# Designing a minibinder for a Rhodococcus condensation domain-containing protein

An arginine stands out on one helix of this target, a condensation domain-containing protein from Rhodococcus. Its long side chain offers a positive charge, hydrogen bond donors and a surface to lean on, in a site that also includes many nonpolar residues and a strand with backbone available for pairing.

The target sequence is: DAQVPVRVLFEASSVELLAARVESEVGSGARAALTAMVRPERIPLSLAQQRMWFLNRFESESTAYNIPVAIRLSGSLDVAALQAAVSDVVARHEVLRTVYPEVDGVGFQEILSADRVELDLSPVAVSESDVVAAVSEFLSAGFDVAVEVPVRARLFAVSESEFVLAMAVHHI

The starting minibinder, 67 residues long, is: QRTFEADPDEPNLLAIPLDGRTVFLPEGPEARGLKIELILFGDDDETYSIDLEYDDDDRVTRYTVRR

Here is the predicted structure of the unmutated complex.
Amino acid sequence: DAQVPVRVLFEASSVELLAARVESEVGSGARAALTAMVRPERIPLSLAQQRMWFLNRFESESTAYNIPVAIRLSGSLDVAALQAAVSDVVARHEVLRTVYPEVDGVGFQEILSADRVELDLSPVAVSESDVVAAVSEFLSAGFDVAVEVPVRARLFAVSESEFVLAMAVHHI
Amino acid sequence: QRTFEADPDEPNLLAIPLDGRTVFLPEGPEARGLKIELILFGDDDETYSIDLEYDDDDRVTRYTVRR
Repeated sequence: DAQVPVRVLFEASSVELLAARVESEVGSGARAALTAMVRPERIPLSLAQQRMWFLNRFESESTAYNIPVAIRLSGSLDVAALQAAVSDVVARHEVLRTVYPEVDGVGFQEILSADRVELDLSPVAVSESDVVAAVSEFLSAGFDVAVEVPVRARLFAVSESEFVLAMAVHHI
Repeated sequence: QRTFEADPDEPNLLAIPLDGRTVFLPEGPEARGLKIELILFGDDDETYSIDLEYDDDDRVTRYTVRR
């Protein structure tokens, strides 16, 4: 009593995903061998993305496209609430959870679910005299966009009431 | 100094337009009572003080950016 739309078959372009849909609509598994599934979508890169992706493959350690930010927070910080706010932003913004893997020399976009991306803000203790160097070192790492999401963050604790949140985002 | 209204469709995220770019700052009710200094790295490092205003539900409604 269920039918698979023809448009869905061709839009999916994956035999494996169609099999999963037909099994759920037909009921019993008697038809499983005749069905196909649509594979997770691989999203092509725009021309601008292809250029930046290609440059990153040559120099993944480069920081030329990093956007580094530091935020000094003075006062009584609720770290768990800050963690929740950052997690919410990552969940709402797919670009912060996208990796750009290579298949046969071609890059494409793979959007990760929010629960696979964690920006751990557990405080890292550091002295006031060392915090600038620690922040600079953290923000100076390049991104390999083929394997990692284009955002990282770390929370430095200078004292019970003094923190620095360092964040870097790759511009792709 | 410049004052902005928070986007109610983007909770916990403040958009700060600065000198031809926009910086996004994750903030929420946990920032109430904190002194916040935003540091942007570039050819010349820039530091800004951020003051937040809240509604009765502890959501940021307005924010002021000072150089």

Initially, binder Glu10 forms a salt bridge with target Arg92, while binder Lys35, Glu37 and Ile39 make backbone hydrogen bonds to target Ser74, Arg72 and Ala70. Each mutant below adds substitutions to the best binder so far, the incumbent, and is compared with it. All structures and outcomes here are computed predictions, and none has been checked by experiment.

## What do glutamate 37 to isoleucine and phenylalanine 41 to histidine do?

The mutant ranks far lower, and no reliable bound arrangement emerges. In the starting binder, Phe41 rests against target Pro68, Val69, Ala70 and Leu139. Polar histidine may suit that greasy patch poorly, although the change in the pairing strand could equally be responsible.

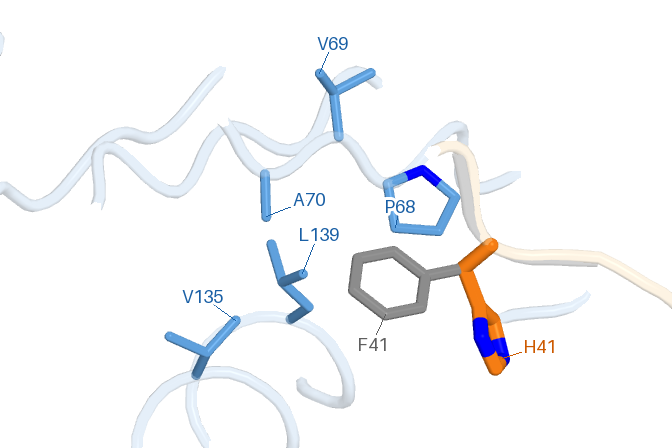
Phenylalanine 41 to histidine, overlaid on the earlier pose near target Pro68, Val69 and Leu139, with the old side chain gray, the new one orange and target residues blue. Only one of the repeated predictions is pictured each time, with dashes for its possible hydrogen bonds; a bond that most other predictions lack is treated as absent in the text.

## How do proline 26 to leucine and lysine 35 to arginine fare?

This pair is predicted to bind more weakly, with its placement uncertain. Binder Pro26 normally sits against target Val86 and Met167, where leucine may fit less neatly than the compact ring. Arginine preserves the charge at position 35, but may still share the blame.

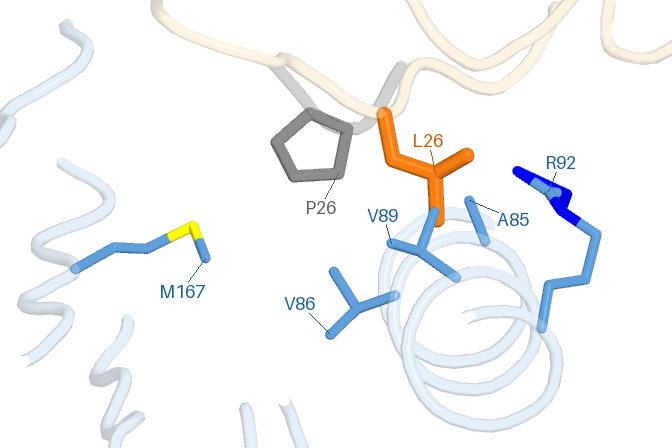
Proline 26 to leucine, overlaid on the earlier pose beside target Val86 and Met167.

## What follows from leucine 25 to isoleucine, proline 29 to tyrosine and phenylalanine 41 to leucine?

The mutant ranks higher and becomes the incumbent. Binder Ile25 still meets target Ile71, Tyr29 finds no lasting partner, and Leu41 retains only target Pro68 from the old patch. Elsewhere, binder Lys35 settles against target Ser74, while binder Leu34 leaves target Ser76. These contacts do not readily explain the gain.

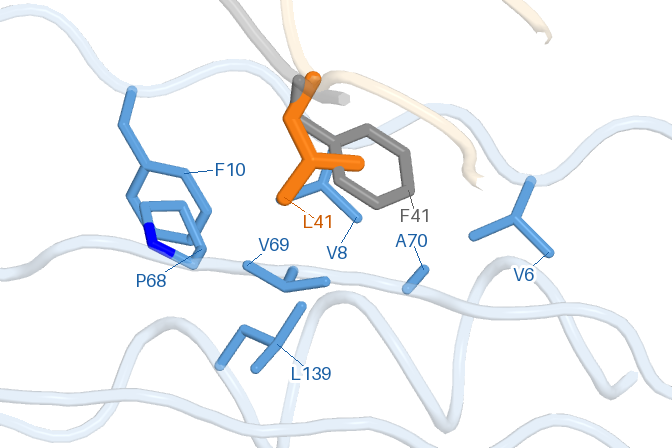
Phenylalanine 41 to leucine near target Pro68, Val69 and Ala70, with the old binder overlaid on the new pose.

## What about leucine 13 to glutamine, glutamate 37 to aspartate and glycine 42 to valine?

Predicted binding is much weaker, with no dependable pose. Glutamine puts a polar group where binder Leu13 touches target Val89, and aspartate is less inclined than glutamate to form a strand. Either could matter, as could stiffening the binder's loop at Gly42, which has no regular target contact.

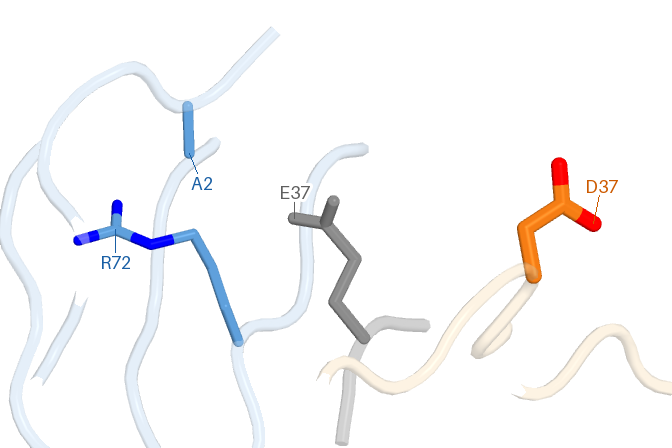
Glutamate 37 to aspartate, overlaid on the earlier pose beside target Arg72.

## Where do glutamate 10 to isoleucine, glycine 42 to glutamine and aspartate 45 to glutamine lead?

They give a much poorer predicted binder, whose position is unclear. Isoleucine cannot reproduce binder Glu10's salt bridge to target Arg92 or its hydrogen bond to target His93. That is a plausible cost, though the other loop substitutions could act indirectly.

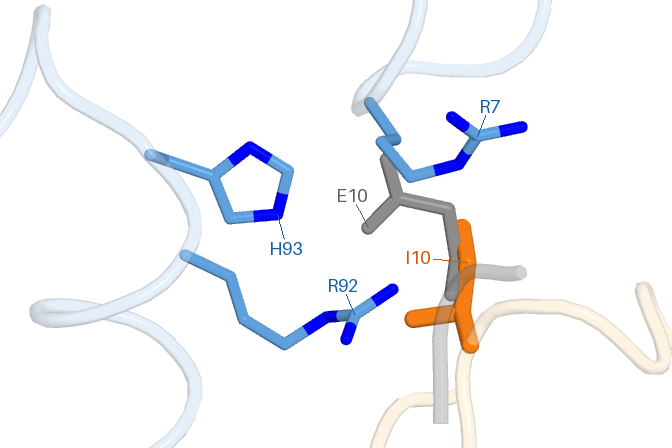
Glutamate 10 to isoleucine, with target Arg7, Arg92 and His93.

## How do leucine 34 to tyrosine and glutamate 37 to glutamine compare?

The mutant falls far below the incumbent and cannot be placed reliably. Binder Leu34 nestles against target Leu73, Gly75 and Leu77, where tyrosine may be too bulky. Glutamine can still pair through its backbone, but removes a negative charge near target Arg72.

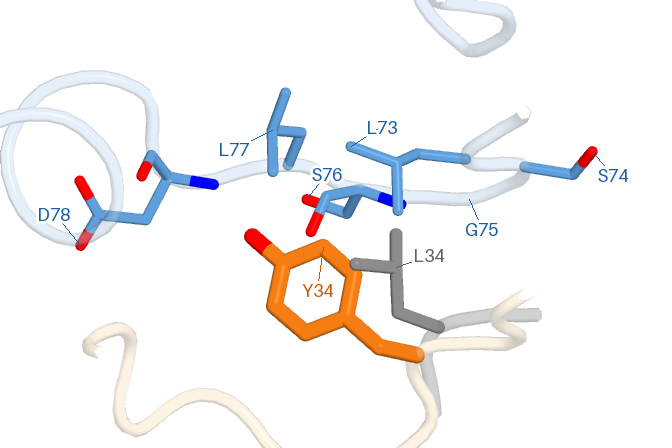
Leucine 34 to tyrosine, overlaid on the earlier pose by target Leu73, Gly75 and Leu77.

## What happens with proline 11 to isoleucine, glutamate 30 to arginine and aspartate 45 to glycine?

This combination ranks far lower, leaving the docking unresolved. Binder Glu30 lies near the like charge of target Asp78, so arginine looks helpful on paper. Any benefit may be outweighed by losing binder Pro11, which leans on target Arg92 and hydrogen bonds to it through the backbone.

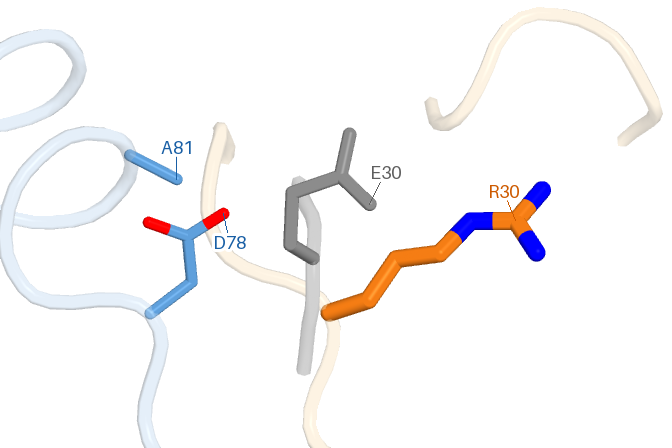
Glutamate 30 to arginine, overlaid on the earlier pose near target Asp78 and Ala81.

## What comes of isoleucine 36 to leucine, isoleucine 39 to leucine and aspartate 43 to methionine?

The mutant is predicted to bind far more weakly and has no settled pose. Binder Ile36 and Ile39 touch target Leu73 and Ala70, respectively, while binder Asp43 lacks a steady partner. Isoleucine favors strands, so replacing both might loosen the pairing, but the individual effects cannot be separated.

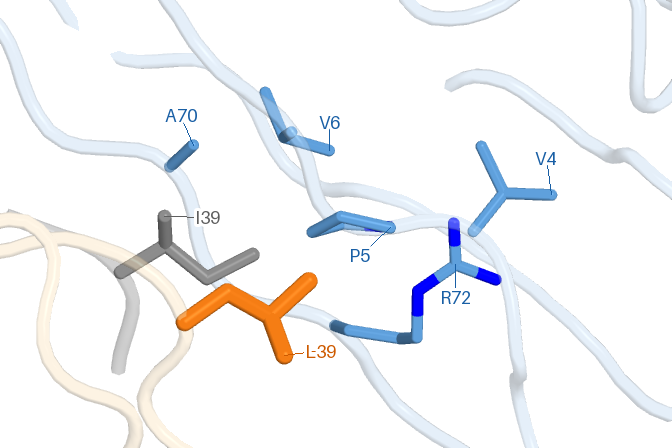
Isoleucine 39 to leucine, overlaid on the earlier pose beside target Ala70 and Arg72.

## How do isoleucine 25 to leucine, glutamate 27 to leucine and glutamate 30 to isoleucine fare?

Together they make a better predicted binder and are carried forward. Binder Leu25 keeps target Ile71, Leu27 grazes target Ile71 and Leu73 instead of Ala85, and Ile30 meets target Ala81 and Leu82, with no charge to repel target Asp78. Shedding charge beside nonpolar surface may help.

The pose also shifts. Target Arg92 loses its salt bridge with binder Glu10 and trades a backbone hydrogen bond from binder Pro11 to Asp9. Binder Leu13 and Val23 pick up target His93 and Val69, respectively.

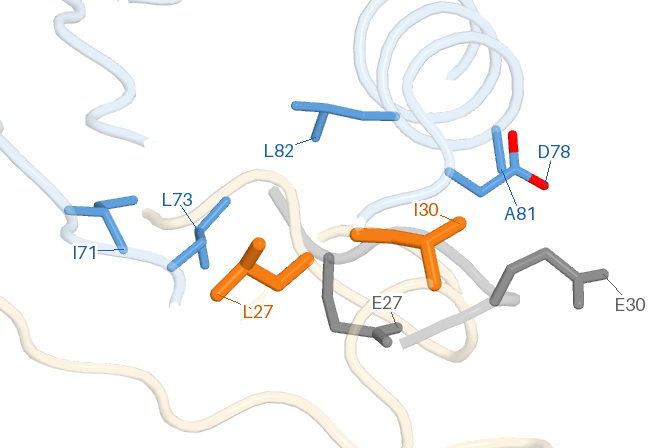
Glutamate 30 to isoleucine and glutamate 27 to leucine, with target Ile71, Leu73, Asp78, Ala81 and Leu82.

## What do leucine 34 to histidine and lysine 35 to tyrosine do?

The ranking drops steeply, and the complex becomes ill defined. Binder Leu34 lies along target Leu73, Gly75, Ser76 and Leu77, and a polar ring may be a poor replacement. Binder Lys35 bonds to target Ser74 through its backbone, so tyrosine's effect is harder to judge.

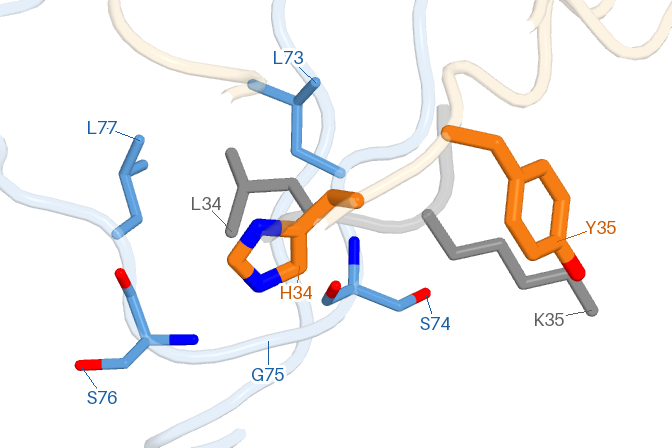
Leucine 34 to histidine and lysine 35 to tyrosine, overlaid on the earlier pose along target Leu73 through Leu77.

## What about leucine 25 to isoleucine and isoleucine 30 to glutamate?

This mutant ranks higher and takes over as incumbent. Both positions keep their partners, target Ile71 for Ile25 and target Ala81 and Leu82 for Glu30, while binder Leu27 now rests more fully on target Leu73.

These reversions leave glutamate 27 to leucine as the only difference from the third mutant. That substitution therefore earns credit for the rise since then, perhaps because it replaces a charge beside nonpolar target residues.

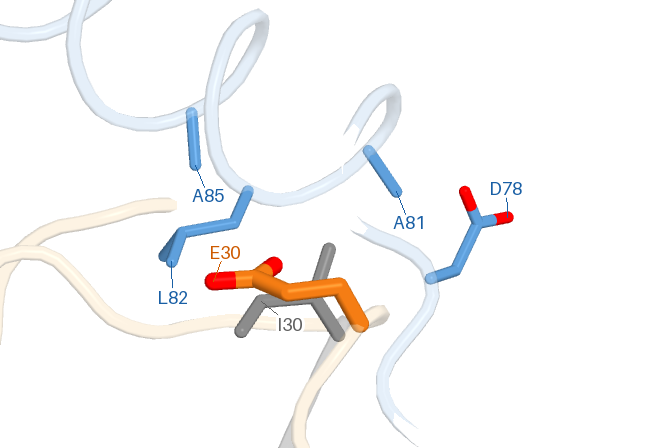
Isoleucine 30 to glutamate, with target Asp78, Ala81, Leu82 and Ala85.

## Where do leucine 34 to phenylalanine and leucine 38 to tyrosine lead?

Modelled binding is much weaker, without a trustworthy pose. Binder Leu34 fits against the target loop after Leu73, and binder Leu38 touches target Val69. Phenylalanine is also hydrophobic, so any trouble at position 34 probably comes from shape, and tyrosine may add crowding of its own.

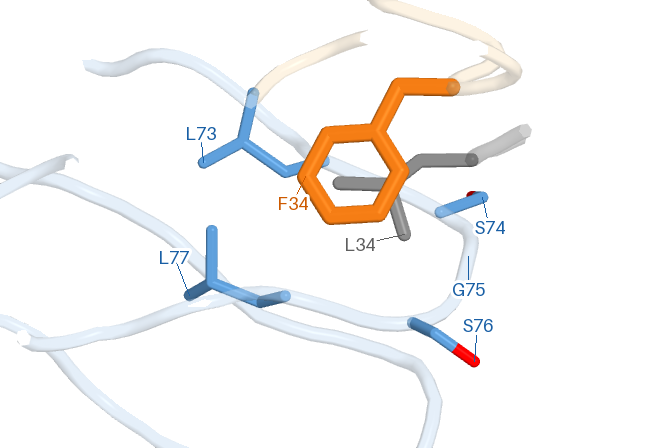
Leucine 34 to phenylalanine, beside target Leu73 through Leu77.

## What follows from asparagine 12 to lysine, proline 26 to methionine and glutamate 37 to valine?

The result is a far poorer predicted binder with no clear placement. Binder Asn12 touches target Ala85 and hydrogen bonds to target Asp88. Lysine could in principle pair with that aspartate, but losing proline's fit against target Val86 and Met167, or the glutamate opposite target Arg72, may cost more.

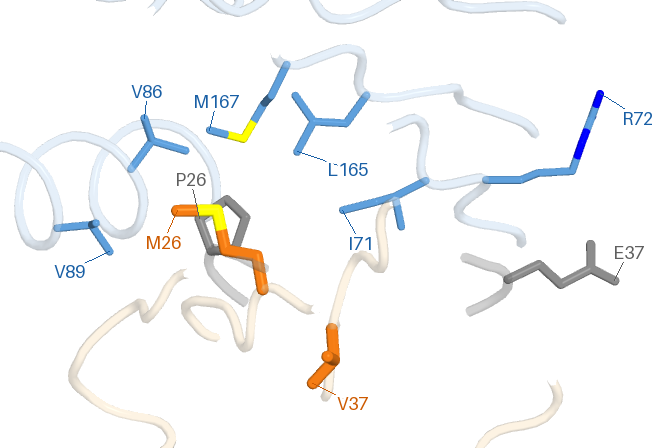
Proline 26 to methionine and glutamate 37 to valine, overlaid on the earlier pose near target Arg72, Val86 and Met167.

## What happens with leucine 34 to aspartate and leucine 38 to glutamine?

The mutant ranks far lower, and its contacts cannot be assigned. Polar groups replace the leucines that cover target Leu73, Leu77 and Val69. Burying them, especially the charged aspartate, probably means giving up water with little in return.

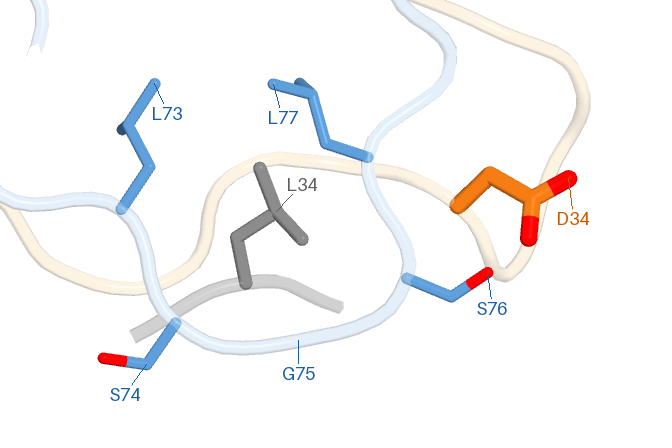
Leucine 34 to aspartate, overlaid on the earlier pose along target Leu73 through Leu77.

## How do proline 26 to phenylalanine and lysine 35 to serine compare?

They are predicted to weaken binding greatly, and no convincing complex forms. Phenylalanine may overfill proline's place against target Val86 and Met167. Serine retains the backbone groups that pair with target Ser74, but may support the strand less well.

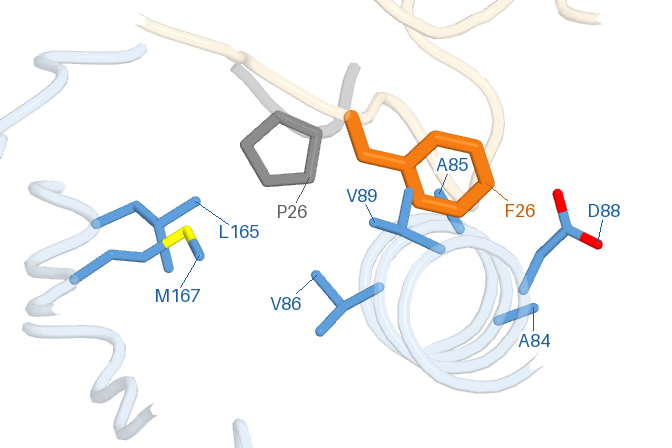
Proline 26 to phenylalanine, overlaid on the earlier pose near target Val86, Val89 and Met167.

## What comes of proline 26 to valine, lysine 35 to asparagine and leucine 41 to tyrosine?

This mutant lands far below the incumbent, with its pose in doubt. Valine is close to proline in size, hinting that the ring's backbone constraint matters beside target Val86. However, asparagine is a weak strand former and tyrosine adds bulk by target Pro68, so the cause stays open.

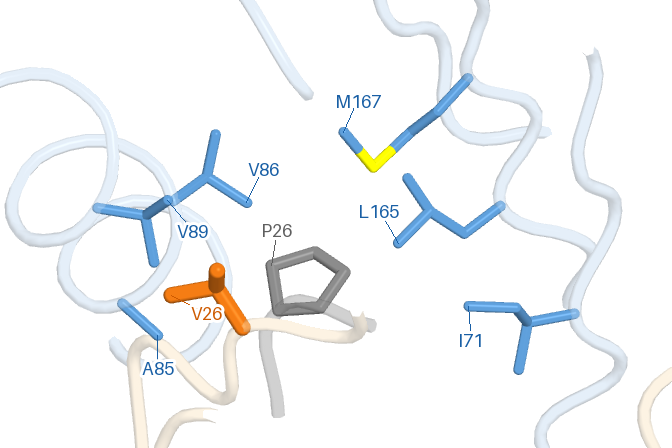
Proline 26 to valine, overlaid on the earlier pose near target Ile71, Val86 and Met167.

## What do leucine 27 to tyrosine and isoleucine 39 to leucine do?

The mutant is predicted to bind more tightly, and both substitutions stay. Binder Leu39 keeps the backbone bond and packing with target Ala70 and also reaches target Arg72 and Val164. Position 27 leaves target Leu73 and only brushes target Leu82 and Ala85.

Binder Glu10 and Pro11 regain their bonds to target Arg92 as binder Asp9 lets go, and binder Tyr29 gains target Ala84. Binder Asn12 loses its bond to target Asp88, and Glu30 its contact with target Leu82. Broader packing by Leu39 may drive the gain, though it is not isolated. Evidently this leucine, also present in the eighth mutant, can be accommodated.

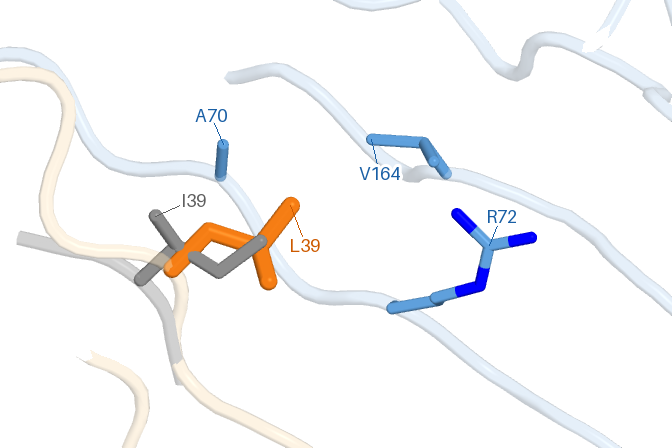
Isoleucine 39 to leucine, with target Ala70, Arg72 and Val164.

## How do tyrosine 27 to histidine, glycine 33 to proline and glutamate 37 to proline fare?

They rank far lower and yield no dependable arrangement. Proline lacks an amide hydrogen, so at position 37 it probably disrupts backbone pairing with target Arg72. Binder Tyr27 and Gly33 only skim the target, although replacing them could reshape their loop.

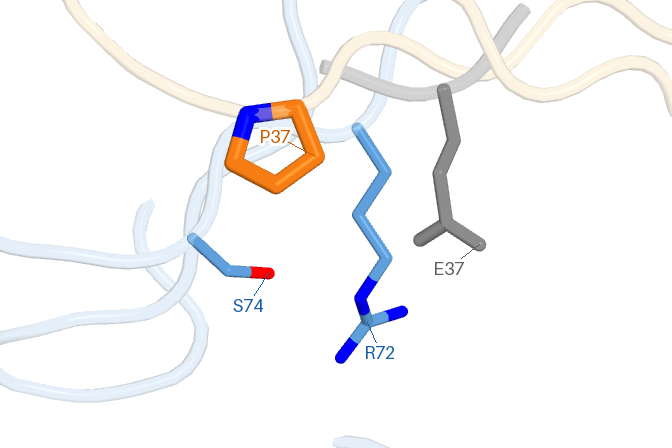
Glutamate 37 to proline, overlaid on the earlier pose beside target Arg72 and Ser74.

## What about glutamate 10 to asparagine, leucine 13 to glutamine and tyrosine 27 to tryptophan?

Predicted binding is far weaker, and the placement is unresolved. Asparagine cannot form the salt bridge to target Arg92, glutamine is a polar substitute for leucine against target Val89, and tryptophan enlarges a lightly engaged residue. Each might contribute.

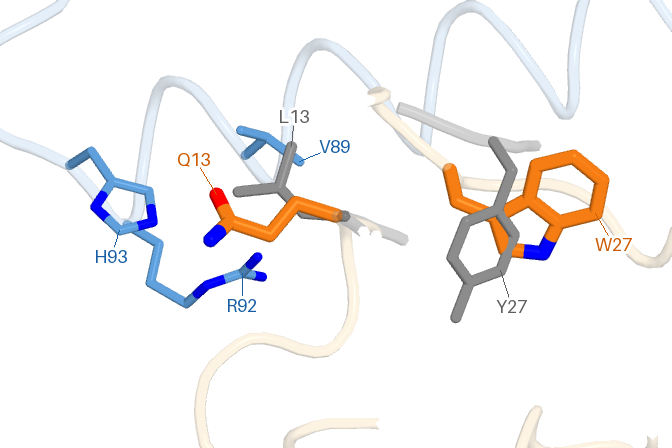
Leucine 13 to glutamine and tyrosine 27 to tryptophan, overlaid on the earlier pose with target Val89, Arg92 and His93.

## What does this target want from a binder?

The best design is the seventeenth mutant, which ranks far higher than the start and has a confidently predicted interface. It carries leucine 25 to isoleucine, glutamate 27 to tyrosine, proline 29 to tyrosine, isoleucine 39 to leucine and phenylalanine 41 to leucine.

Its sequence is: QRTFEADPDEPNLLAIPLDGRTVFIPYGYEARGLKIELLLLGDDDETYSIDLEYDDDDRVTRYTVRR

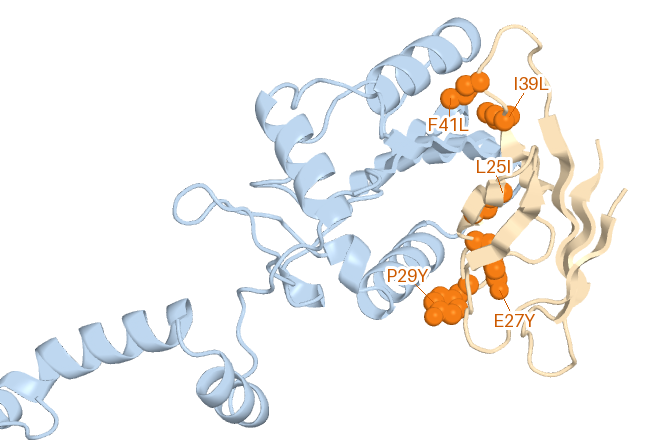
The final complex, with the target pale blue, the binder pale orange and side chains that differ from the start as orange spheres.

The predictions favor a binder strand whose Lys35, Glu37 and Leu39 pair with the backbone of target Ser74, Arg72 and Ala70. Around it they favor moderately sized nonpolar side chains: Leu13 on target Val89, Ile25 on target Ile71, Pro26 on target Val86 and Met167, Leu34 on the target's Gly75 to Leu77 loop, Ile36 on target Leu73 and Leu41 on target Ala70. Binder position 27 does better with leucine or tyrosine than with glutamate.

Polar contacts complete the modelled interface. Binder Tyr29 lies on target Ala84 and Ala85 and hydrogen bonds to target Asp88, while binder Glu10 and Pro11 hold target Arg92, although some incumbents manage without that salt bridge.

Every mutant that replaces binder Glu10, Leu13, Pro26, Leu34, Lys35, Glu37 or Leu38 ranks lower, always alongside other substitutions. With that caveat, the predictions favor keeping those residues, and avoiding polar groups at the leucine contacts, aromatic bulk at positions 26, 34 and 38, and proline in the pairing strand.